# Designing an antibody Fv against the BON domain of DR_0888

Target, the BON domain of Deinococcus radiodurans protein DR_0888: FGKSTADRVKDAFKANPVLAPLGLEVQESRGTVKVTGEVARQSQIGLINAVAGGINGVKNIDVSGVTVLQ

Starting Fv: VH: EVQLVQSGAEVKKPGSSVKVSCKASGGTDDNHTDSWVRQAPGQGLEWMGVIFFFFDYKDYAQKFQGRVTITADESTSTAYMELSSLRSEDTAVYYCARLLLKNGPYSRLYWGQGTLVTVSS VL: NFMLTQPHSVSESPGKTVTISCTRSSGDIGVVNVQWYQQRPGSAPTTVIYRNDERPSGVPDRFSGSIDSSSNSASLTISGLKTEDEADYYCQSLDHVRFTWVFGGGTKLTVL

Modelled complex:
């Protein structure tokens, strides 16, 4: 029995050297993954989309809850 | 829909460099990546590297590290791949592939037509 | 770091069904999505399956994808084979640690 989609996304973030320190929160419902938290640079939002989008079970990614600190 | 048009075929000598362009038209997506993939004659697809448009992030396959530079001109929606110190085994068709990140990756993936680079003495 | 291994070639008669395998060397095939590309001679690749089992618009429903955890593999299945299906087929997955792509070696499909 595998991990949930949200847990697999969290694990992928923890495995990524850029995203791991950010402590992003992940929730999933019906294939939509919502990410919340803070990033230091706009490029990290793009990386969130790319990494999460490759995970099985992820159909859509909502990053509206991610703010860029600057 | 997005259309990717690559620069024309090139014939290069060993030791030189080549710079292939990939210009997108159509679409207005704010979030995307461009990957470069090559294919030597009779061989499979080989990933070379990626650049994120509108963000300062790129990475290269270890095999090409130090010889490949991928750049983007966001104002013209054009990506570039430059490969230096060319050798005969670099003869290949070079493809750009654009992934639109909105609505989940790989649902909106577009390929350029390919650019043949021939390296011969 | 992982590899995707495909058979070098497969063949089958028109109207029949063929399955092309894509075996992952390490890590669970079921965690990261697998894509499948079709490449006809002289042409750029085109996507026939993304996110393990989804078809882009315009791809016939006789193309299907699946994942098998027990063999740690993905499969592309083409039913009702037509001569125009003769092409090279590549699986691809993401190594999400650095957002790098991994391709299988490719499978030449011959429709006899």
């Amino acid at each position: 029995f595998g991990k949930s989609t949200a847990d697999r996304v969290k694990d992928a973030f923890k495995a990524n050297p850029v995203l791991a320190p950010l402590g992003l929160e992940v929730q999933e419902s019906r294939g939509t993954v919502k990410v919340t938290g803070e990033v230091a640079r706009q490029s990290q939002i793009g990386l969130i989309n790319a990494v999460a989008g490759g995970i099985n079970g992820v159909k859509n990614i909502d990053v509206s809850g991610v703010t860029v600190l600057q | 829909e997005v259309q990717l048009v690559q620069s024309g075929a090139e014939v290069k000598k060993p030791g030189s460099s080549v710079k292939v362009s990939c210009k997108a038209s159509g679409g207005t997506d704010d979030n995307h990546t461009d990957s470069w993939v090559r294919q030597a004659p009779g061989q499979g697809l080989e990933w070379m590297g990626v650049i994120f448009f509108f963000f300062d992030y790129k990475d290269y396959a270890q095999k090409f590290q130090g010889r490949v530079t991928i750049t983007a001109d966001e104002s013209t929606s054009t990506a570039y791949m430059e490969l230096s110190s060319l050798r005969s085994e670099d003869t290949a068709v070079y493809y750009c592939a654009r992934l639109l990140l909105k609505n989940g990756p790989y649902s909106r993936l577009y390929w350029g037509q390919g650019t043949l680079v021939t390296v011969s003495s | 770091n992982f590899m995707l291994t495909q058979p070098h070639s497969v063949s089958e008669s028109p109207g029949k069904t063929v399955t092309i395998s894509c075996t992952r060397s390490s890590g669970d095939i079921g965690v990261v999505n697998v894509q499948w590309y079709q490449q006809r001679p002289g042409s750029a690749p085109t996507t026939v399956i993304y996110r393990n089992d989804e078809r882009p618009s315009g791809v016939p429903d006789r193309f299907s994808g699946s994942i098998d955890s027990s063999s740690n593999s993905a499969s592309l299945t083409i039913s009702g084979l037509k001569t125009e299906d003769e092409a090279d087929y590549y699986c691809q997955s993401l190594d999400h640690v650095r957002f790098t792509w991994v391709f299988g070696g490719g499978t030449k499909l011959t429709v006899l």

The site includes a target helix bearing Arg8 and Ala12, a helical stretch from Gln42 to Gly54, and the following loop through Lys59. Binder residues are marked HC (heavy chain) or LC (light chain) and numbered sequentially along each chain; unmarked residues are the target's. Initially, the HC meets Ser43, Leu47, Ala50 and Gly53, while the LC reaches both helices and the loop.

All structures and outcomes here are computed predictions, and none is an experimental measurement. Each step modifies the parent, the best design so far.

## Step 1: HC G104L

Problem: What does leucine in place of this CDR-H3 glycine do?

Solution: The predicted effect is neutral, so the parent stays. Glycine only grazes Lys59, and leucine finds no lasting contact.

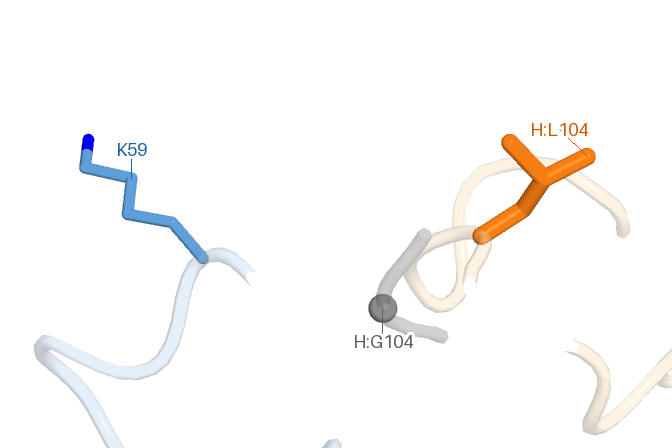
HC G104L near Lys59, with the old side chain gray, the new one orange and target residues blue. Here and below, any dashes link polar atoms that lie close in one sampled model; the text follows the consensus of the predictions, so the two can differ.

## Step 2: HC L101E, HC P105S, LC H96W

Problem: How does a more polar CDR-H3 fare with tryptophan in CDR-L3?

Solution: Predicted binding is similar, and nothing is kept. HC Ser105 trades Gly53 packing for hydrogen bonds to the Val58 and Lys59 backbone, but HC Glu101 loses Ala50. LC Trp96 keeps Ala12 and exchanges Ile55 for Asp11. Gains and losses may cancel.

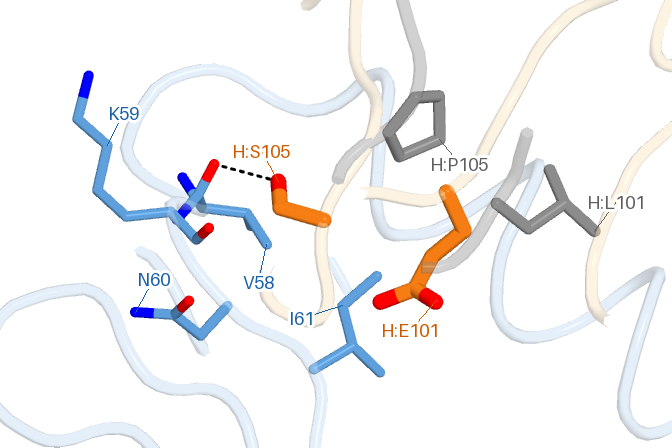
HC P105S and L101E near Val58, Lys59, Asn60 and Ile61, with the old binder overlaid on the new pose.

## Step 3: HC L99K, HC G104L, LC H96Y

Problem: What if CDR-H3 gains lysine and leucine, and CDR-L3 tyrosine?

Solution: This is expected to help and becomes the parent. LC Tyr96 retains histidine's Ala12 and Ile55 contacts, adds Ala15 and Val51, and makes a backbone hydrogen bond with Asn16. The HC substitutions make little contact, so the larger ring covering a nonpolar patch is a plausible cause, though it is not isolated.

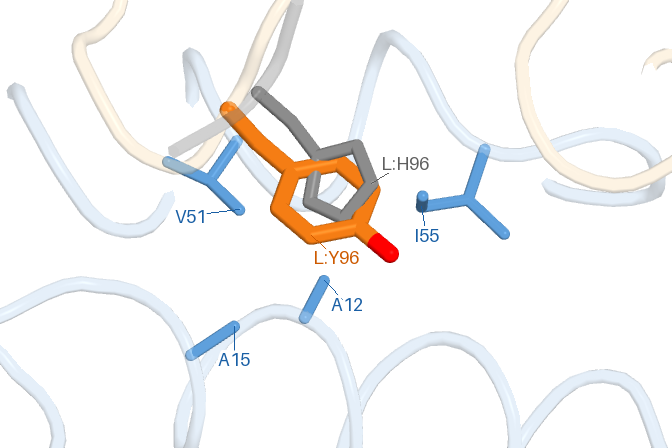
LC H96Y with Ala12, Ala15, Val51 and Ile55.

## Step 4: HC Y106S, LC N33F, LC V97D

Problem: What follows from changing CDR-H3, CDR-L1 and CDR-L3 together?

Solution: The predicted effect is strongly negative, and the parent stands. In the parent, HC Tyr106 hydrogen-bonds to the Asn49 and Ala50 backbone, LC Asn33 lies against Gly54, and LC Val97 is peripheral. The variant cannot be placed reliably, leaving the cause unresolved.

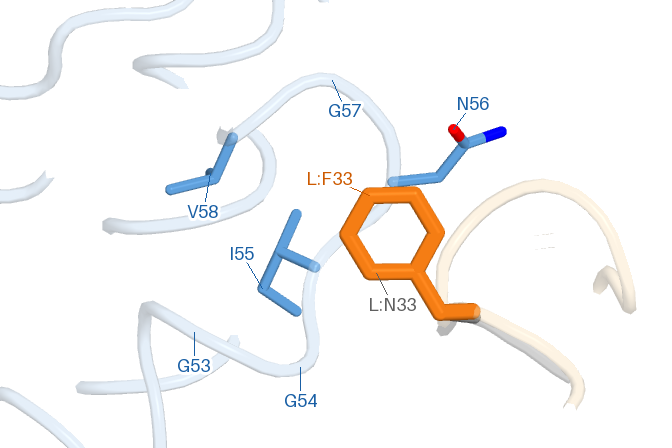
LC N33F beside Gly53 through Val58.

## Step 5: HC F55N

Problem: Does replacing this CDR-H2 ring with an amide matter?

Solution: Little change is predicted, and the parent remains. Packing on Ile45 and Gly46 disappears, along with a backbone bond to Ser43. Neighbours may compensate, as HC Phe52 reaches Leu47 and HC Phe53 reaches Gln42.

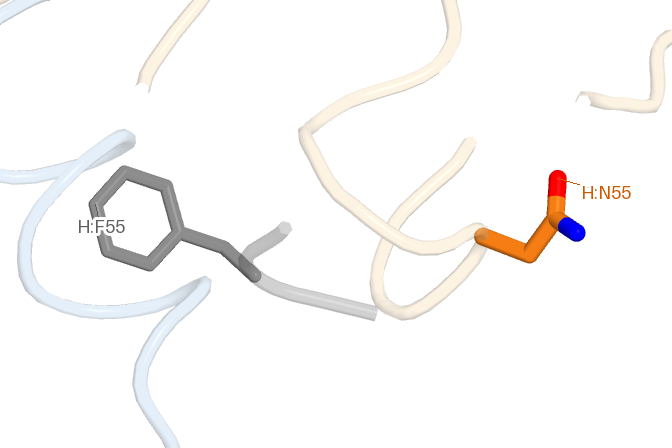
HC F55N, with the old binder overlaid on the new pose and no target residue near enough to draw.

## Step 6: HC F55Y, LC V32G, LC N33V

Problem: How does tyrosine there combine with two CDR-L1 substitutions?

Solution: The result is a far poorer predicted binder and is dropped. HC Tyr55 adds Gln42 but loses the Ser43 bond, LC Val33 keeps the Gly54 backbone bond, and LC Phe99 leaves Leu47. These contacts hardly explain so large a fall; LC Gly32 might loosen its loop.

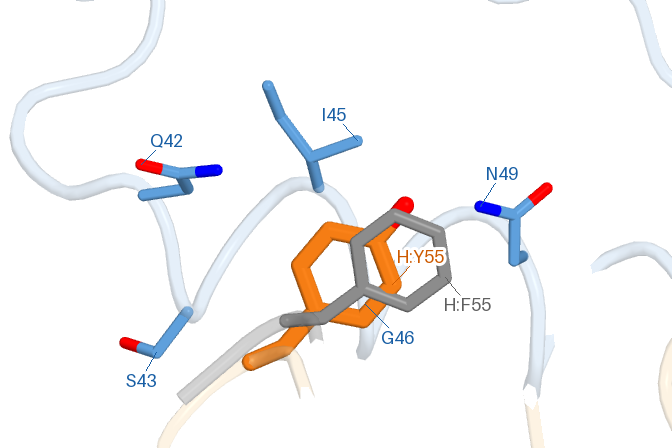
HC F55Y with Gln42, Ser43, Ile45, Gly46 and Asn49.

## Step 7: HC Y57L, LC V31D

Problem: What do leucine in CDR-H2 and aspartate in CDR-L1 bring?

Solution: They are expected neither to help nor to hurt, and are not kept. HC Leu57 holds Ser43 but loses tyrosine's contact with Leu47. LC Asp31 preserves the Arg8 and Asn56 contacts and adds a possibly offsetting salt bridge to Lys3.

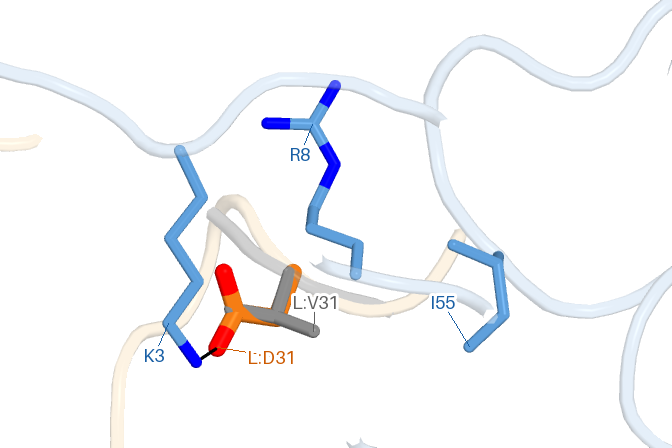
LC V31D with Lys3, Arg8 and Ile55.

## Step 8: LC N33W, LC Y96L

Problem: What if CDR-L1 gains an aromatic residue while CDR-L3 gives one up?

Solution: The pair is expected to hurt, so the parent stays. LC Trp33 spreads from Gly54 along the target loop, but LC Leu96 retains only Ile55. Uncovering Ala12, Ala15 and Val51 is the likelier cost.

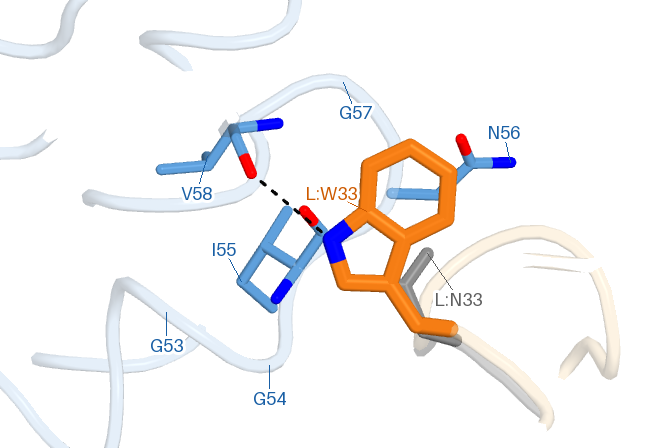
LC N33W beside Gly53 through Val58.

## Step 9: LC N52T

Problem: How does threonine compare with this CDR-L2 asparagine?

Solution: Predicted binding holds level, leaving the parent in place. Both small polar residues hydrogen-bond to Asn56, which probably makes them interchangeable.

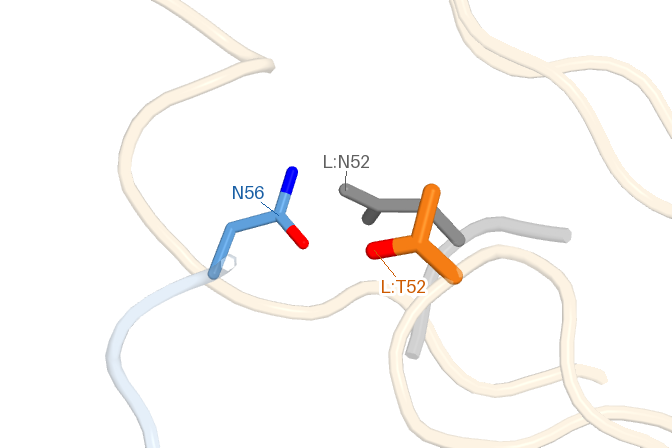
LC N52T with Asn56.

## Step 10: HC Y57Q, LC V31T

Problem: What happens with uncharged polar residues at these CDR-H2 and CDR-L1 positions?

Solution: The predicted effect is sharply negative, and both are discarded. HC Gln57 leaves Ser43 and Leu47 for Val18 as the binder shifts. Since LC Thr31 keeps Arg8 and Asn56, lost hydrophobic packing at HC 57 is the main suspect.

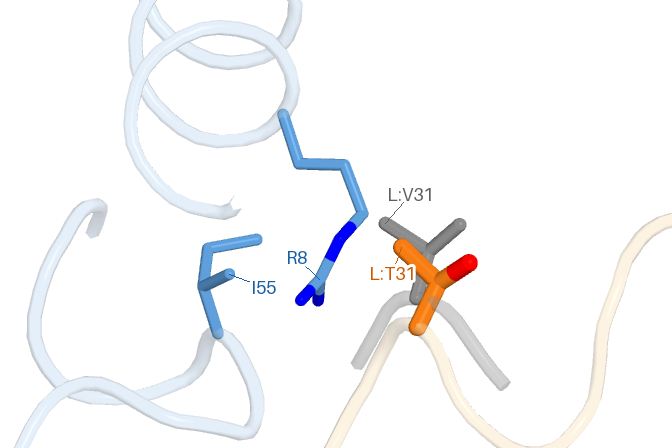
LC V31T with Arg8 and Ile55.

## Step 11: HC Y106W, LC E54V

Problem: What comes of enlarging a CDR-H3 ring and removing a CDR-L2 charge?

Solution: This is an equivalent predicted binder, so the parent continues. HC Trp106 hydrogen-bonds to the backbone at Gly53 and Val58 instead of Asn49 and Ala50, and packs against Ala52 and Ile61. That may balance the Lys59 salt bridge lost with LC Glu54.

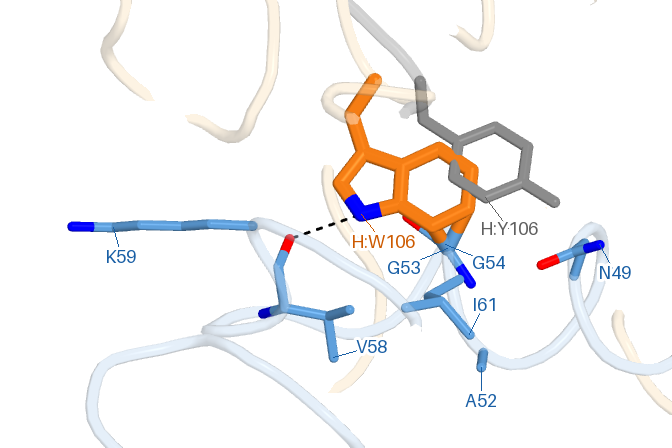
HC Y106W among residues including Ala52, Gly53, Val58 and Ile61.

## Step 12: LC N33W, LC E54W

Problem: How do tryptophans in both CDR-L1 and CDR-L2 fare?

Solution: No clear change is predicted, and neither is retained. LC Trp33 adds hydrogen bonds to the Gly53, Ile55 and Val58 backbone, while LC Trp54 loses the salt bridge. Tolerance of LC Trp33 here further implicates LC Y96L in step 8.

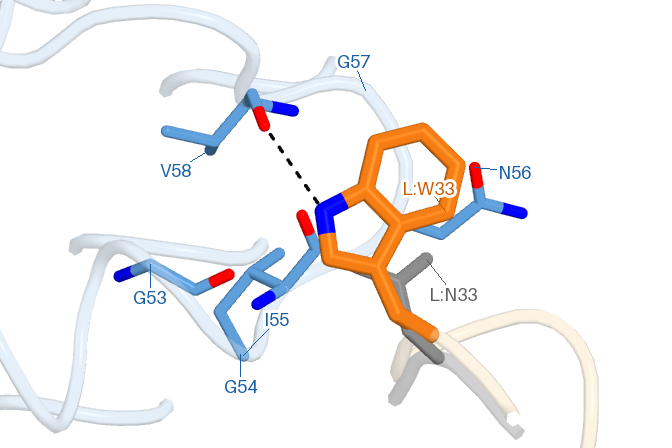
LC N33W with the segment from Gly53 to Val58.

## Step 13: HC D56Y

Problem: What does exchanging this CDR-H2 acid for a ring do?

Solution: The predicted effect is negligible, and the parent stays. Aspartate only brushes Ser43, and tyrosine only brushes Gln42 and Ser43, suggesting a peripheral position.

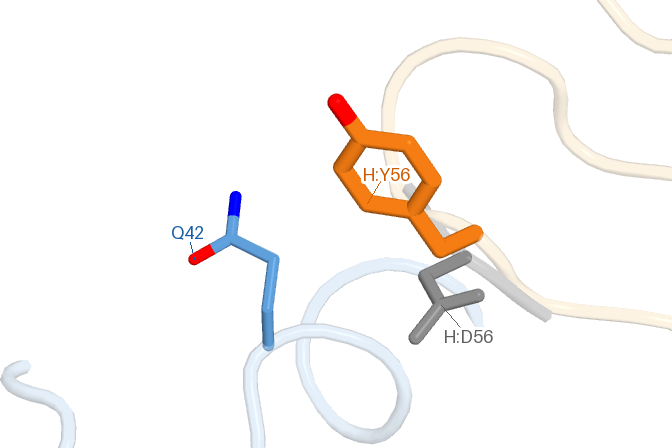
HC D56Y near Gln42.

## Step 14: HC F52Y, LC N33A, LC L94V

Problem: What if CDR-H2 gains a hydroxyl while CDR-L1 and CDR-L3 side chains shrink?

Solution: These substitutions are expected to hurt badly and are dropped. In the parent, HC Phe52 covers Gly46 and Ala50, LC Asn33 meets Gly54, and LC Leu94 skims the helix. With no trustworthy model of the new complex, blame cannot be assigned.

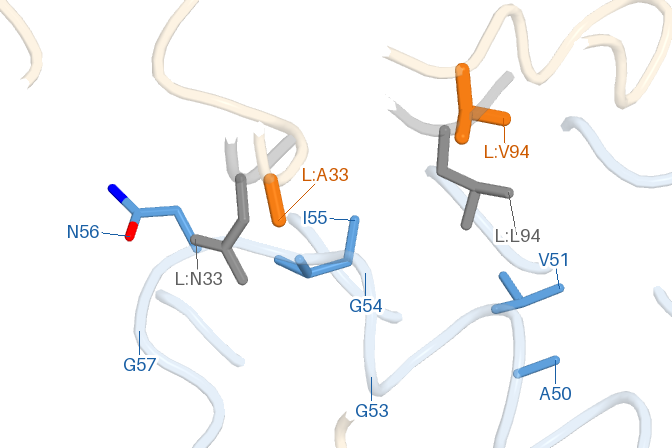
LC N33A and L94V with Ala50, Val51 and Gly53 through Gly57.

## Step 15: HC Y57W

Problem: How does a larger ring suit this CDR-H2 position?

Solution: It gives a far better predicted binder and the new parent. HC Trp57 keeps Ser43 and Leu47 and adds Gly46 and Ala50. This lone substitution earns the credit, probably because the small glycine and alanine let a broad indole lie close against the helix.

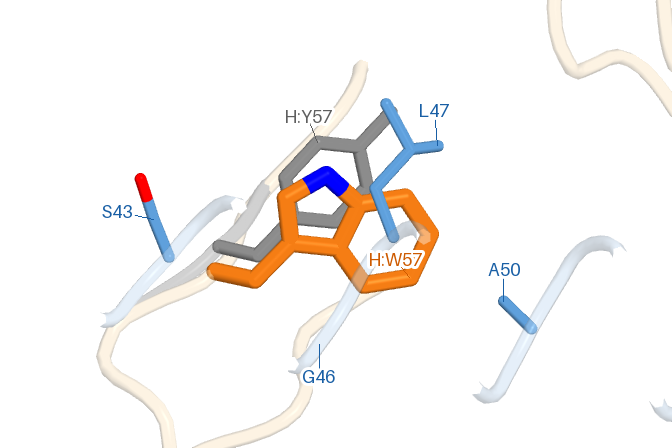
HC Y57W with Ser43, Gly46, Leu47 and Ala50.

## Step 16: HC W57H

Problem: What does histidine do in the same place?

Solution: The predicted effect is strongly negative, so tryptophan stays. The binder shifts, and HC His57 loses the helix, merely grazing Val18. Like glutamine, it seems too polar for a position where leucine was tolerated.

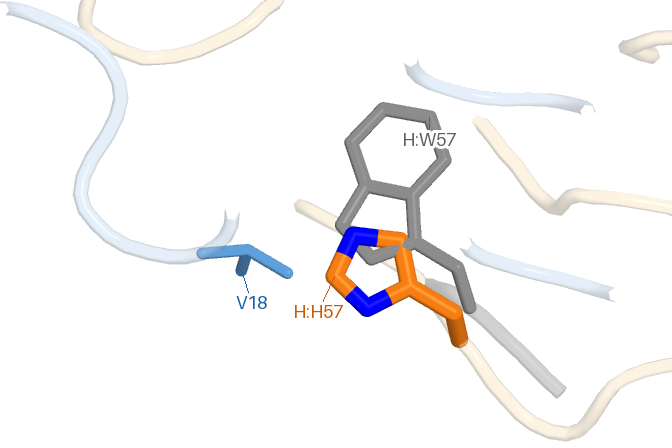
HC W57H near Val18, with the old binder overlaid on the new pose.

## Step 17: HC F55Y, LC E54N

Problem: What results from tyrosine in CDR-H2 with asparagine in CDR-L2?

Solution: The pair is expected to help and is carried forward. HC Tyr55 repeats phenylalanine's contacts with Gln42, Ser43, Ile45 and Gly46, while LC 54 has no stable contact before or after. The gain may be indirect: HC Lys99 now bonds to the Gly53 backbone, HC Leu101 meets Asn49, and HC Leu104 meets Val58.

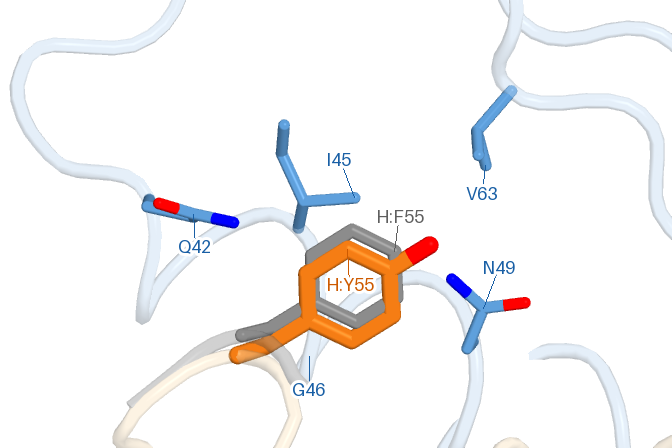
HC F55Y with Gln42, Ile45, Gly46, Asn49 and Val63.

## The resulting design

The best design comes from step 17 and is a far better predicted binder than the start. It carries HC F55Y, Y57W, L99K and G104L, plus LC E54N and H96Y.

Final Fv: VH: EVQLVQSGAEVKKPGSSVKVSCKASGGTDDNHTDSWVRQAPGQGLEWMGVIFFFYDWKDYAQKFQGRVTITADESTSTAYMELSSLRSEDTAVYYCARKLLKNLPYSRLYWGQGTLVTVSS VL: NFMLTQPHSVSESPGKTVTISCTRSSGDIGVVNVQWYQQRPGSAPTTVIYRNDNRPSGVPDRFSGSIDSSSNSASLTISGLKTEDEADYYCQSLDYVRFTWVFGGGTKLTVL

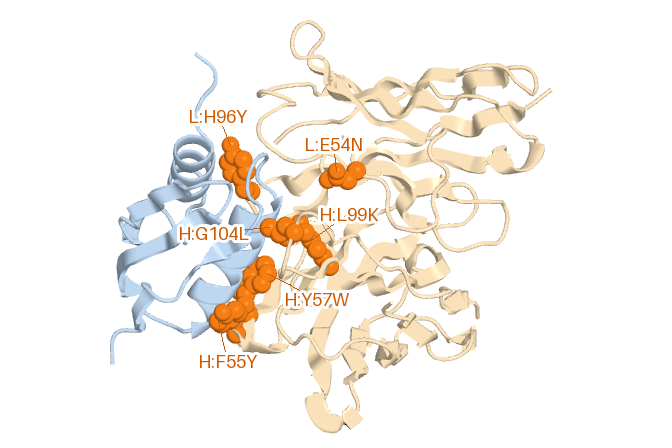
The whole final complex, with the target pale blue, the binder pale orange and substituted side chains as orange spheres.

## What this target wants

The predictions favor broad aromatic side chains on the target's helices. The clearest case is tryptophan at HC 57, over Gly46, Leu47 and Ala50. Tyrosine at LC 96, spanning Ala12, Ala15, Val51 and Ile55, also appears favored, though it is never tested alone. HC Phe52, HC Tyr55 and LC Phe99 complete the aromatic surface.

Along Gly53 to Lys59, the modelled interface relies on backbone hydrogen bonds involving LC Gly30, LC Val31, LC Asn33, LC Arg51, HC Lys99 and HC Leu104. The Lys59 salt bridge seems dispensable, and LC 52 and HC 56 tolerate the substitutions tried.

The predictions argue against glutamine or histidine at HC 57 and probably leucine at LC 96. LC Asn33 deserves caution: tryptophan can be accommodated, but phenylalanine, valine and alanine each appear in far poorer predicted binders, always alongside other substitutions.